The target is a fungal protein from Dikarya, annotated as a hypervirulence associated protein TUDOR domain-containing protein; the sequence here may be just one domain of it. The site lies across several strands and a neighbouring helix, and the binder is a 121-residue nanobody.

Target sequence: MPASDSKIEDKHGEPINVGDTVAMKSHGGRQYGEVVDLLTTKEQTDEVGAKNPPKVLYDTQTGHRVWHNPGALVHGTDPTK

Starting nanobody: QVQLQESGGGLVQPGGSLRLSCAASGRILSRYEDSWFRQAPGKEREFVATARWGSGRTFYADSVQGRFTVSRDNAKNTVYLQMNSLKPEDTAVYYCAIGQPGERGPRYQYWGQGTQVTVSS

Modelled complex:
């Protein structure tokens, strides 16, 4: 498998894949959930109003679909780790 | 542009059922979500239910959990809200909306005109 600069990694360098649980701190608490897509092209990020790929698209525990930079995320449900 | 049209509202007795439809025209992106909202007279619009494109996940407000079911027919570009065990407090105009994902939650850019549901004895 060729190495690629497009590899999507969390804050700790762990690869992020669809189906993973990721978390980050949010206003008033934490925001975590299951990854549903990786947005790696400008066309994909434009569809959701984000400026720069890559973004990680995930469904939160509160029922919202959101996106954030991969480097803002950790795996699991506790964003302090 | 996406245009949304709700249908299926009406007058029903308590304990009855109605099925609302939200037909979309135009292209719906697989990363967006369809949600139902409602607004009773003199009240703020409130969230009812969400169906997500792609994942198939659904979410419900506590007040309708177990009584309402959202589903999708992708071939018809249509989202449904099955409302069972209806109560007078469910009386409202029901709106369909499509939300673009954001950093904290969806941004609902497309709204239907609404369909009236009235539950009274």
């Amino acid at each position: 498998m060729p190495a690629s600069d497009s590899k999507i990694e969390d804050k700790h360098g762990e690869p992020i894949n669809v189906g993973d649980t990721v978390a980050m701190k949010s206003h008033g608490g934490r925001q975590y959930g299951e990854v549903v897509d990786l947005l790696t092209t400008k066309e994909q990020t434009d569809e959701v109003g984000a400026k720069n790929p890559p973004k990680v698209l995930y469904d939160t525990q509160t029922g919202h679909r959101v996106w954030h930079n991969p480097g803002a995320l950790v795996h699991g449900t506790d964003p302090t780790k | 542009q996406v245009q949304l049209q709700e249908s299926g509202g009406g007058l029903v007795q308590p304990g009855g059922s109605l099925r609302l439809s939200c037909a979309a025209s135009g292209r719906i992106l697989s990363r967006y979500e369809d949600s139902w909202f409602r607004q009773a007279p003199g009240k703020e619009r409130e969230f009812v239910a969400t169906a997500r494109w792609g994942s198939g996940r659904t979410f419900y407000a506590d007040s309708v959990q177990g009584r309402f079911t959202v589903s999708r027919d992708n071939a018809k570009n249509t989202v449904y809200l099955q409302m069972n065990s209806l109560k007078p407090e469910d009386t409202a105009v029901y709106y369909c909306a499509i939300g673009q994902p954001g950093e904290r939650g969806p941004r609902y850019q497309y709204w239907g005109q609404g369909t009236q549901v009235t539950v009274s004895s």

The target's helix contributes Q44, E47 and V48, while its strands supply D37, L39, L57, D59 and the stretch from G63 to H68. All structures and binding outcomes here are computed, not measured. Each candidate is built from, and compared with, the best design so far, called the parent.

Q: What is the predicted binding consequence of G102P?

A: Reduced binding. In the parent, CDR3 residue G102 makes a backbone-to-backbone hydrogen bond with target W67. Proline has no amide hydrogen and restricts the backbone, which may spoil that pairing. The candidate cannot be placed reliably on the target.

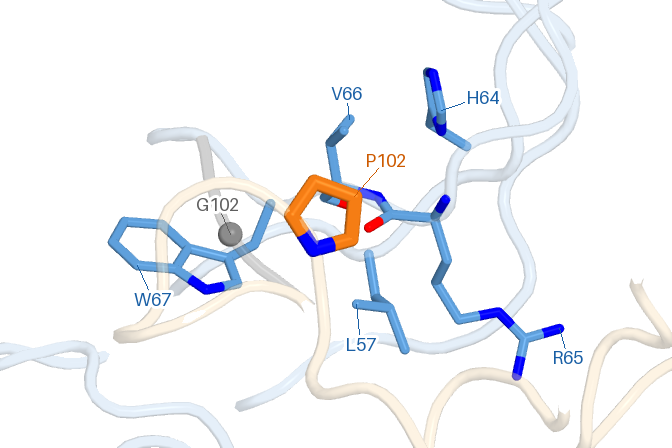
G102P laid onto the parent's pose, with the old residue gray, the new one orange, and target L57 and H64 to W67 blue. Throughout, dashed lines are the polar contacts of just the one model drawn; some don't hold up in repeat predictions, and the text doesn't count them.

Q: Is R52I/P101A/G102Y predicted to bind more strongly?

A: No, it appears to bind more weakly, and its placement is uncertain. The replacements remove binder R52's salt bridge to target D59 and the ring of binder P101, which rests against target V48, L57 and R65. They also add bulk at the neighbouring glycine. Any of these could be responsible.

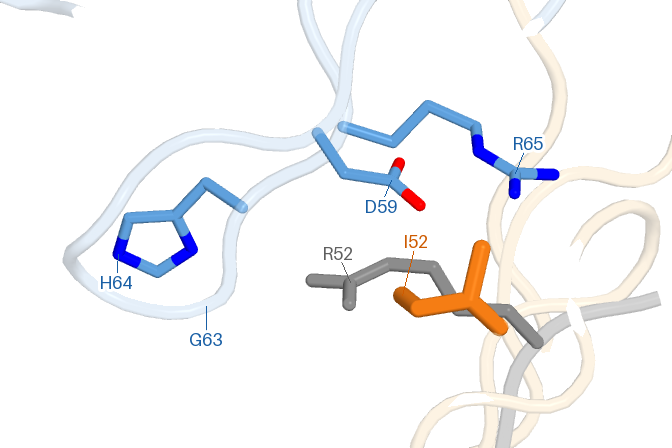
R52I laid onto the parent's pose, beside target D59, G63, H64 and R65.

Q: What is the modelled net effect of R52K/F59T?

A: Essentially none, so the parent stays. In CDR2, lysine keeps arginine's hydrogen bond to the target G63 backbone but loses the salt bridge to target D59. Threonine gives up phenylalanine's contact with target G63. New hydrogen bonds, including binder S55 to target D59, may compensate.

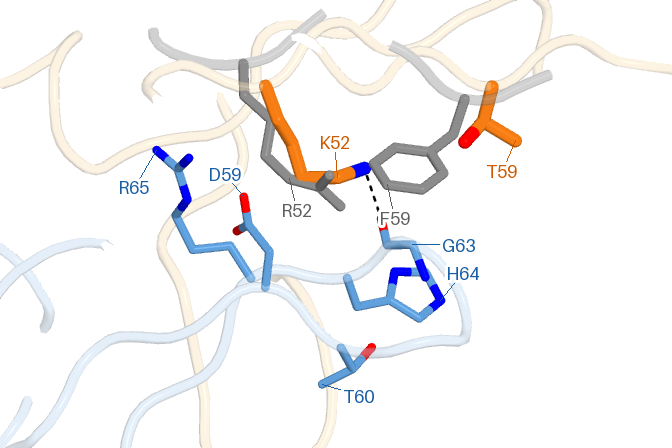
R52K/F59T with target D59, T60 and G63 to R65.

Q: Is R52E expected to be worse at binding than the parent?

A: Yes, worse, with no dependable binding position. Binder R52 lies near both the negative D59 and the positive R65 of the target. Reversing its charge probably trades one repulsion for another while sacrificing the salt bridge.

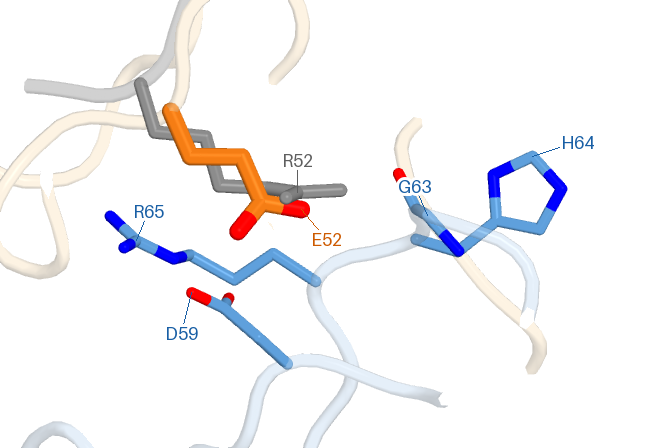
R52E laid onto the parent's pose, near target D59 and R65.

Q: Tighter or looser predicted binding after R31L/F59Y/G102K?

A: Looser. In CDR1, R31 forms salt bridges with target D37 and E47 and lies against target L39, Q44, V48 and L57. Leucine cannot pair with those acids. That is a plausible cost, but with three replacements and no trustworthy complex, the cause stays open.

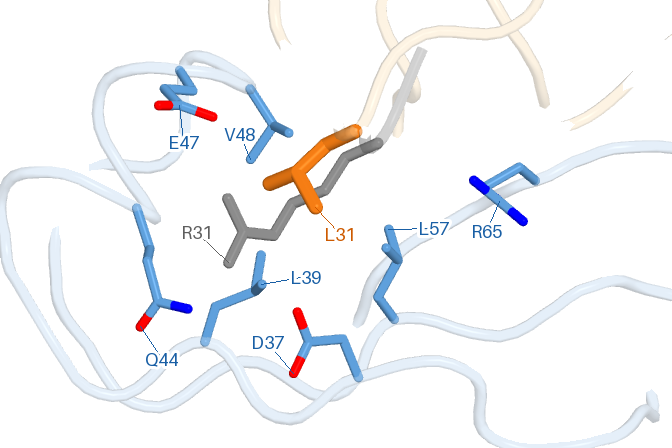
R31L among target D37, L39, Q44, E47, V48 and L57.

Q: What is the computed consequence of E33A/Q100R for binding?

A: Reduced binding. Binder E33 only grazes the target, while binder Q100 hydrogen-bonds to the target E47 backbone and touches target V48. The candidate has no reliable placement, so its contacts cannot show which replacement matters.

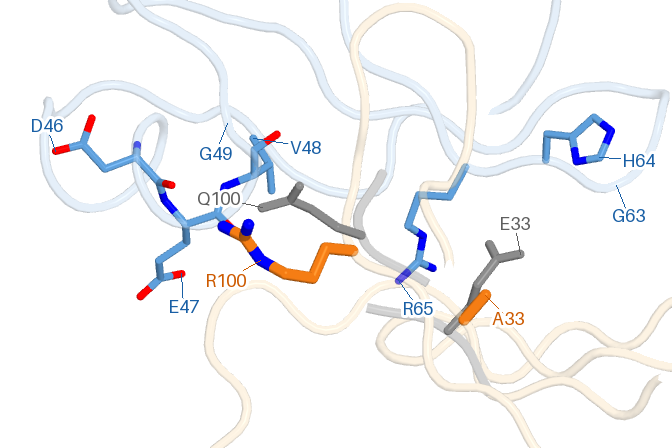
E33A/Q100R laid onto the parent's pose, with target D46 to G49 and G63 to R65.

Q: Is R52L predicted to bind more strongly?

A: Yes, it appears to bind far more strongly, and it becomes the parent. Leucine sits against target D59 and G63, giving up the salt bridge but no longer holding a positive charge beside target R65. A neutral side chain seems to suit this patch of mixed charge. Nearby, binder S55 switches its hydrogen bond from target R65 to D59, and binder F59 gains contact with target T62.

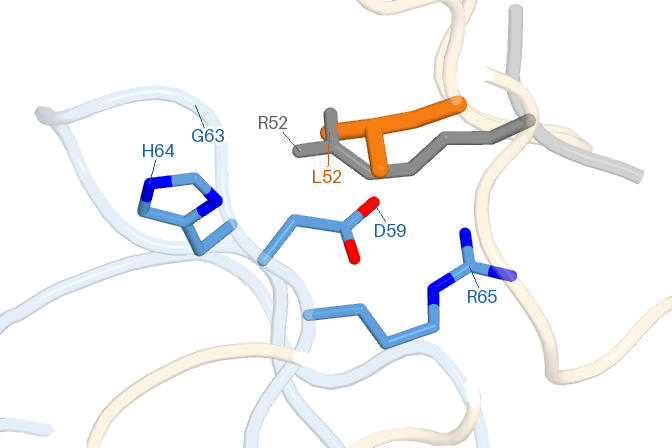
R52L with target D59, G63, H64 and R65.

Q: What is the predicted net effect of Y32D/R57Q/P101L?

A: A large loss in binding, with no convincing complex. In the parent, binder Y32 hydrogen-bonds to the target E47 backbone, and binder R57 to the backbones of target T60 and Q61. Aspartate may be repelled by target E47, and leucine may fit poorly where proline meets target V48 and L57, but neither effect is isolated.

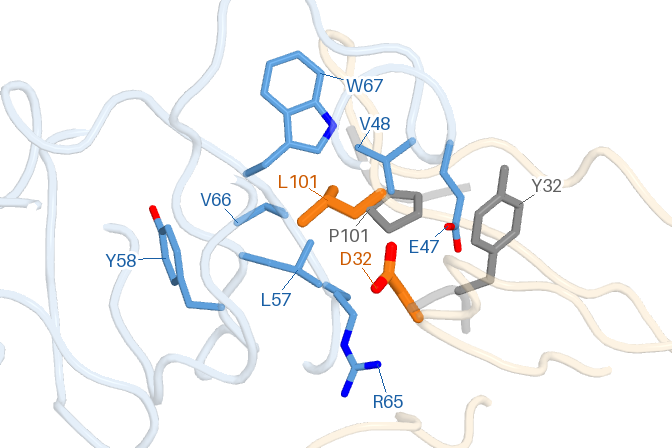
Y32D and P101L laid onto the parent's pose, near target E47, V48, L57, R65 and W67.

Q: Is S55T modelled as worse at binding than the parent?

A: No, they're comparable, and the parent stays. Serine's hydrogen bond to target D59 disappears, and threonine only brushes target V36, D59 and R65. That bond appears dispensable.

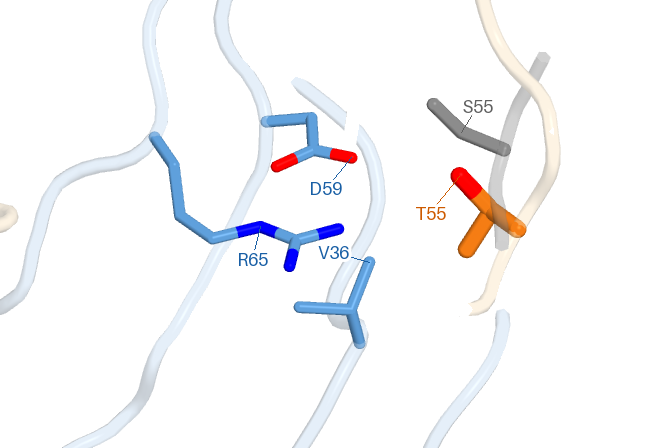
S55T with target V36, D59 and R65.

Q: Tighter or looser computed binding after E33Q/S55T/R104E?

A: Tighter, and all three replacements carry forward. Binder Q33 keeps a hydrogen bond to the target R65 backbone and exchanges one with target H64 for one with the G63 backbone. Binder position 104 leaves target H27 and bonds through its own backbone to target H64. Since S55T alone changes little, the gain probably involves one or both of the others.

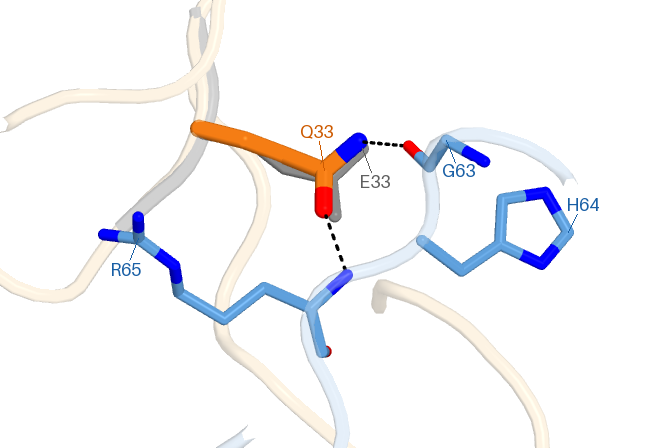
E33Q beside target G63, H64 and R65.

Q: What is the predicted binding consequence of Q100R alone?

A: Greatly reduced binding. Arginine touches target V48 just as glutamine does, but its neighbours P101 and G102 lose their backbone hydrogen bonds to target W67. Binder G102 pairs with target R65 instead. This shift of CDR3 along the strand is the likely cost.

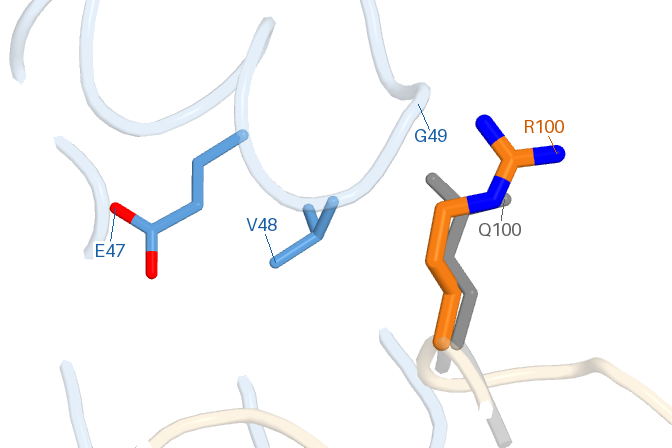
Q100R with target E47, V48 and G49.

Q: Is F59L/G102S/P106L predicted to bind more strongly?

A: No, it appears to bind far more weakly and finds no reliable position. The parent's F59 covers target T62 and G63, its G102 pairs with target W67, and its P106 rests on target H64. All three replacements affect the same stretch of target, and their effects cannot be separated.

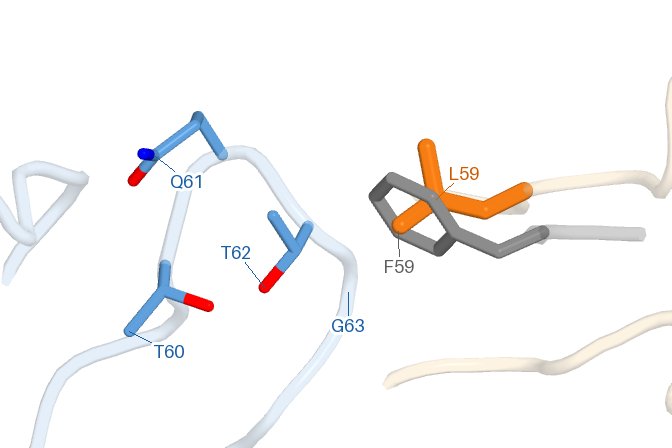
F59L beside target T60 to G63.

Q: What is the modelled net effect of L52R/Q100R?

A: A large loss in binding. Binder L52 touches target D59, whereas the restored arginine makes no lasting contact. Binder R100 still meets target V48, but CDR3 again loses its backbone bonds to target W67. Q100R does that alone, so the share due to L52R is unclear.

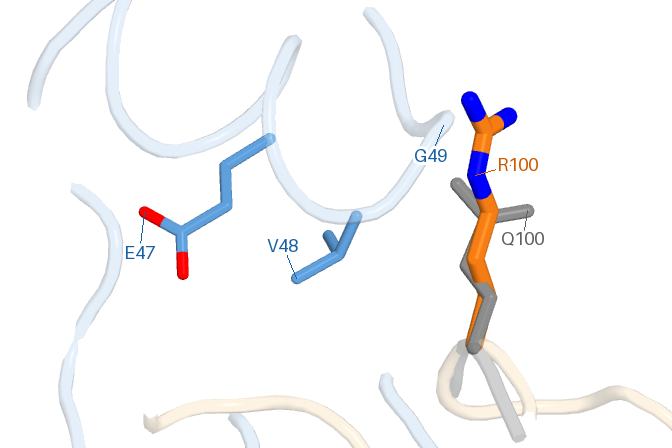
Q100R near target E47, V48 and G49.

Q: Is Y32R/G102W expected to be worse at binding than the parent?

A: Yes, worse. Tryptophan keeps the backbone pairing with target W67 and adds packing against target G49 and W67. Arginine, however, loses tyrosine's hydrogen bond to the target E47 backbone and its contact with target V48. Binder Q100 and E104 also lose contacts, and together these losses may outweigh the added packing.

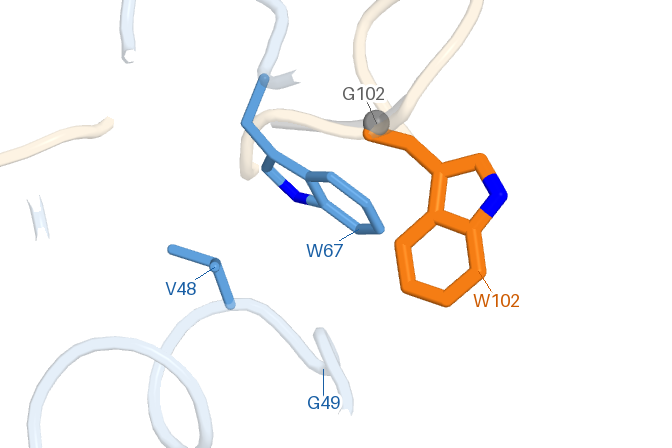
G102W with target V48, G49 and W67.

Q: Tighter or looser predicted binding after L52P/Q100R?

A: Tighter, and this becomes the parent. Proline only skims target D59 and R65, while arginine now reaches target G49 as well as V48. CDR3 keeps its backbone bonds to target W67, and binder Y32 and Q33 gain contacts with target R65. This candidate differs from Q100R alone only by L52P, so proline seems to help the binder accommodate the arginine. L52P by itself is untested.

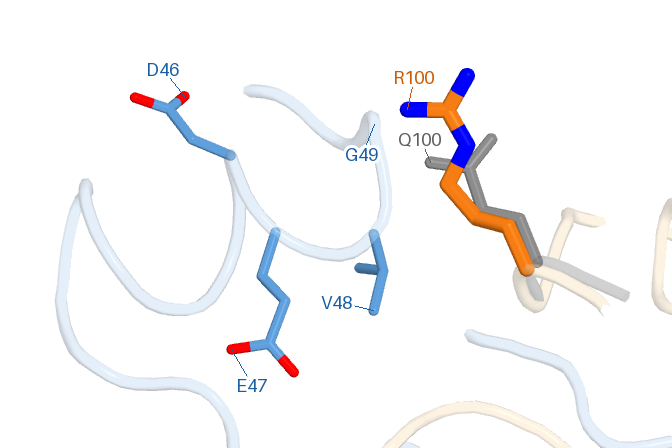
Q100R beside target D46 to G49.

Q: What is the computed consequence of E103M for binding?

A: Essentially unaltered binding, so glutamate stays. Either side chain lies against target W67 and H68, and the backbone bond to target H68 persists. Charge seems to matter little here.

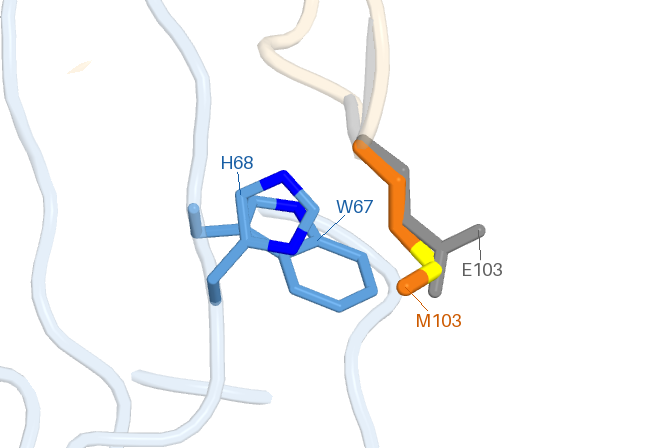
E103M with target W67 and H68.

Q: Is R31Y/W53L predicted to bind more strongly?

A: No, it appears to bind more weakly. Tyrosine packs broadly and hydrogen-bonds to target D37 and Q44, and leucine gains contact with target D59. But the salt bridges to target D37 and E47 are gone, as is binder Y32's backbone bond to target R65. Charge pairing may be worth more than extra packing here, though W53L could also contribute.

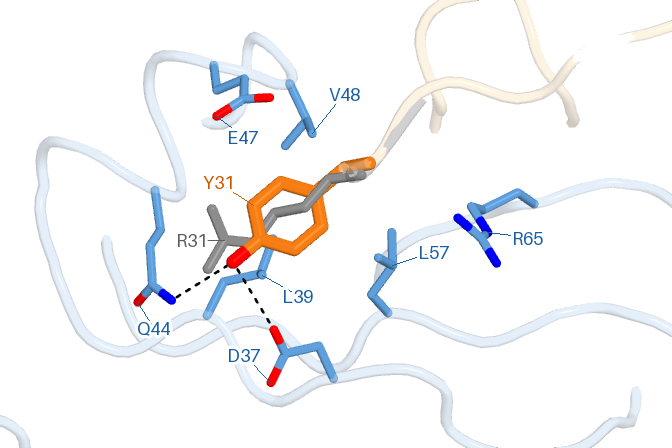
R31Y among target D37, L39, Q44, E47, V48, L57 and R65.

Q: What is the predicted net effect of R31N/Q33R/F59D?

A: A large loss in binding, with no credible placement. R31N removes the charge that pairs with target D37 and E47, Q33R may bring a positive charge against target R65, and F59D takes the ring off target T62 and G63. Each is a possible cause.

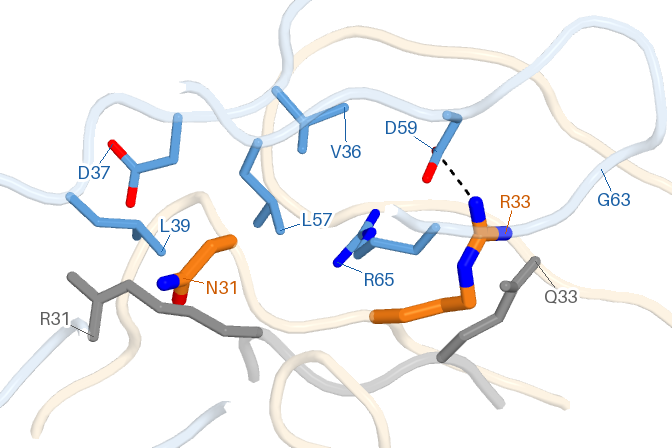
R31N and Q33R with target D37, L39, L57, D59, G63 and R65.

Q: Is T58A/E104Y modelled as worse at binding than the parent?

A: Yes, worse. Binder position 58 has no consistent target contact before or after. Tyrosine only grazes target H64 and V66, losing the backbone hydrogen bond that binder E104 makes to target H64. That may explain the drop, although T58A could act indirectly.

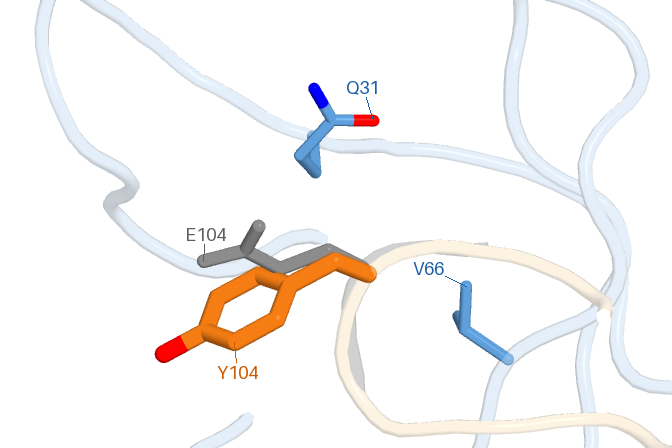
E104Y with target Q31 and V66.

The best design overall is the L52P/Q100R candidate. Relative to the starting nanobody it carries E33Q/R52P/S55T/Q100R/R104E, and it is predicted to bind far better, through a confidently modelled interface.

Final sequence: QVQLQESGGGLVQPGGSLRLSCAASGRILSRYQDSWFRQAPGKEREFVATAPWGTGRTFYADSVQGRFTVSRDNAKNTVYLQMNSLKPEDTAVYYCAIGRPGEEGPRYQYWGQGTQVTVSS

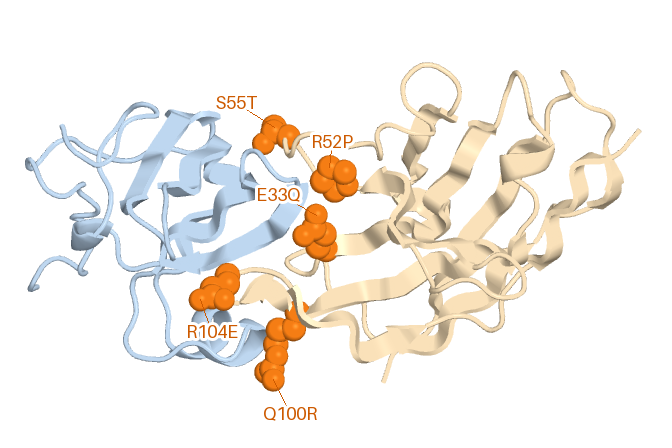
The whole final complex, with the target pale blue, the binder pale orange and the side chains that differ from the start as orange spheres.

The predictions favor a binder that follows the target strand from G63 to H68 with hydrogen bonds involving the backbone. Binder Q33 offers a neutral polar side chain to that strand, while binder P101 and G102 hold target W67, and the backbones of binder E103 and E104 reach target H68 and H64. Every candidate that changes P101 or G102 fares worse, though only G102P is tested alone. Binder position 103 accepts methionine, and position 55 takes serine or threonine.

Around that strand, the predictions favor a positive arginine at binder position 31 for target D37 and E47, tyrosine at 32 against the helix, and phenylalanine at 59 over target T62 and G63, although this evidence comes from combined replacements. Binder position 52 does best with a neutral residue, leucine or proline, and arginine at 100 is favored only alongside P52. The things to avoid are a charge facing the target's D59 and R65 together, loss of binder R31's salt bridges, and any replacement that pulls the CDR3 backbone away from target W67.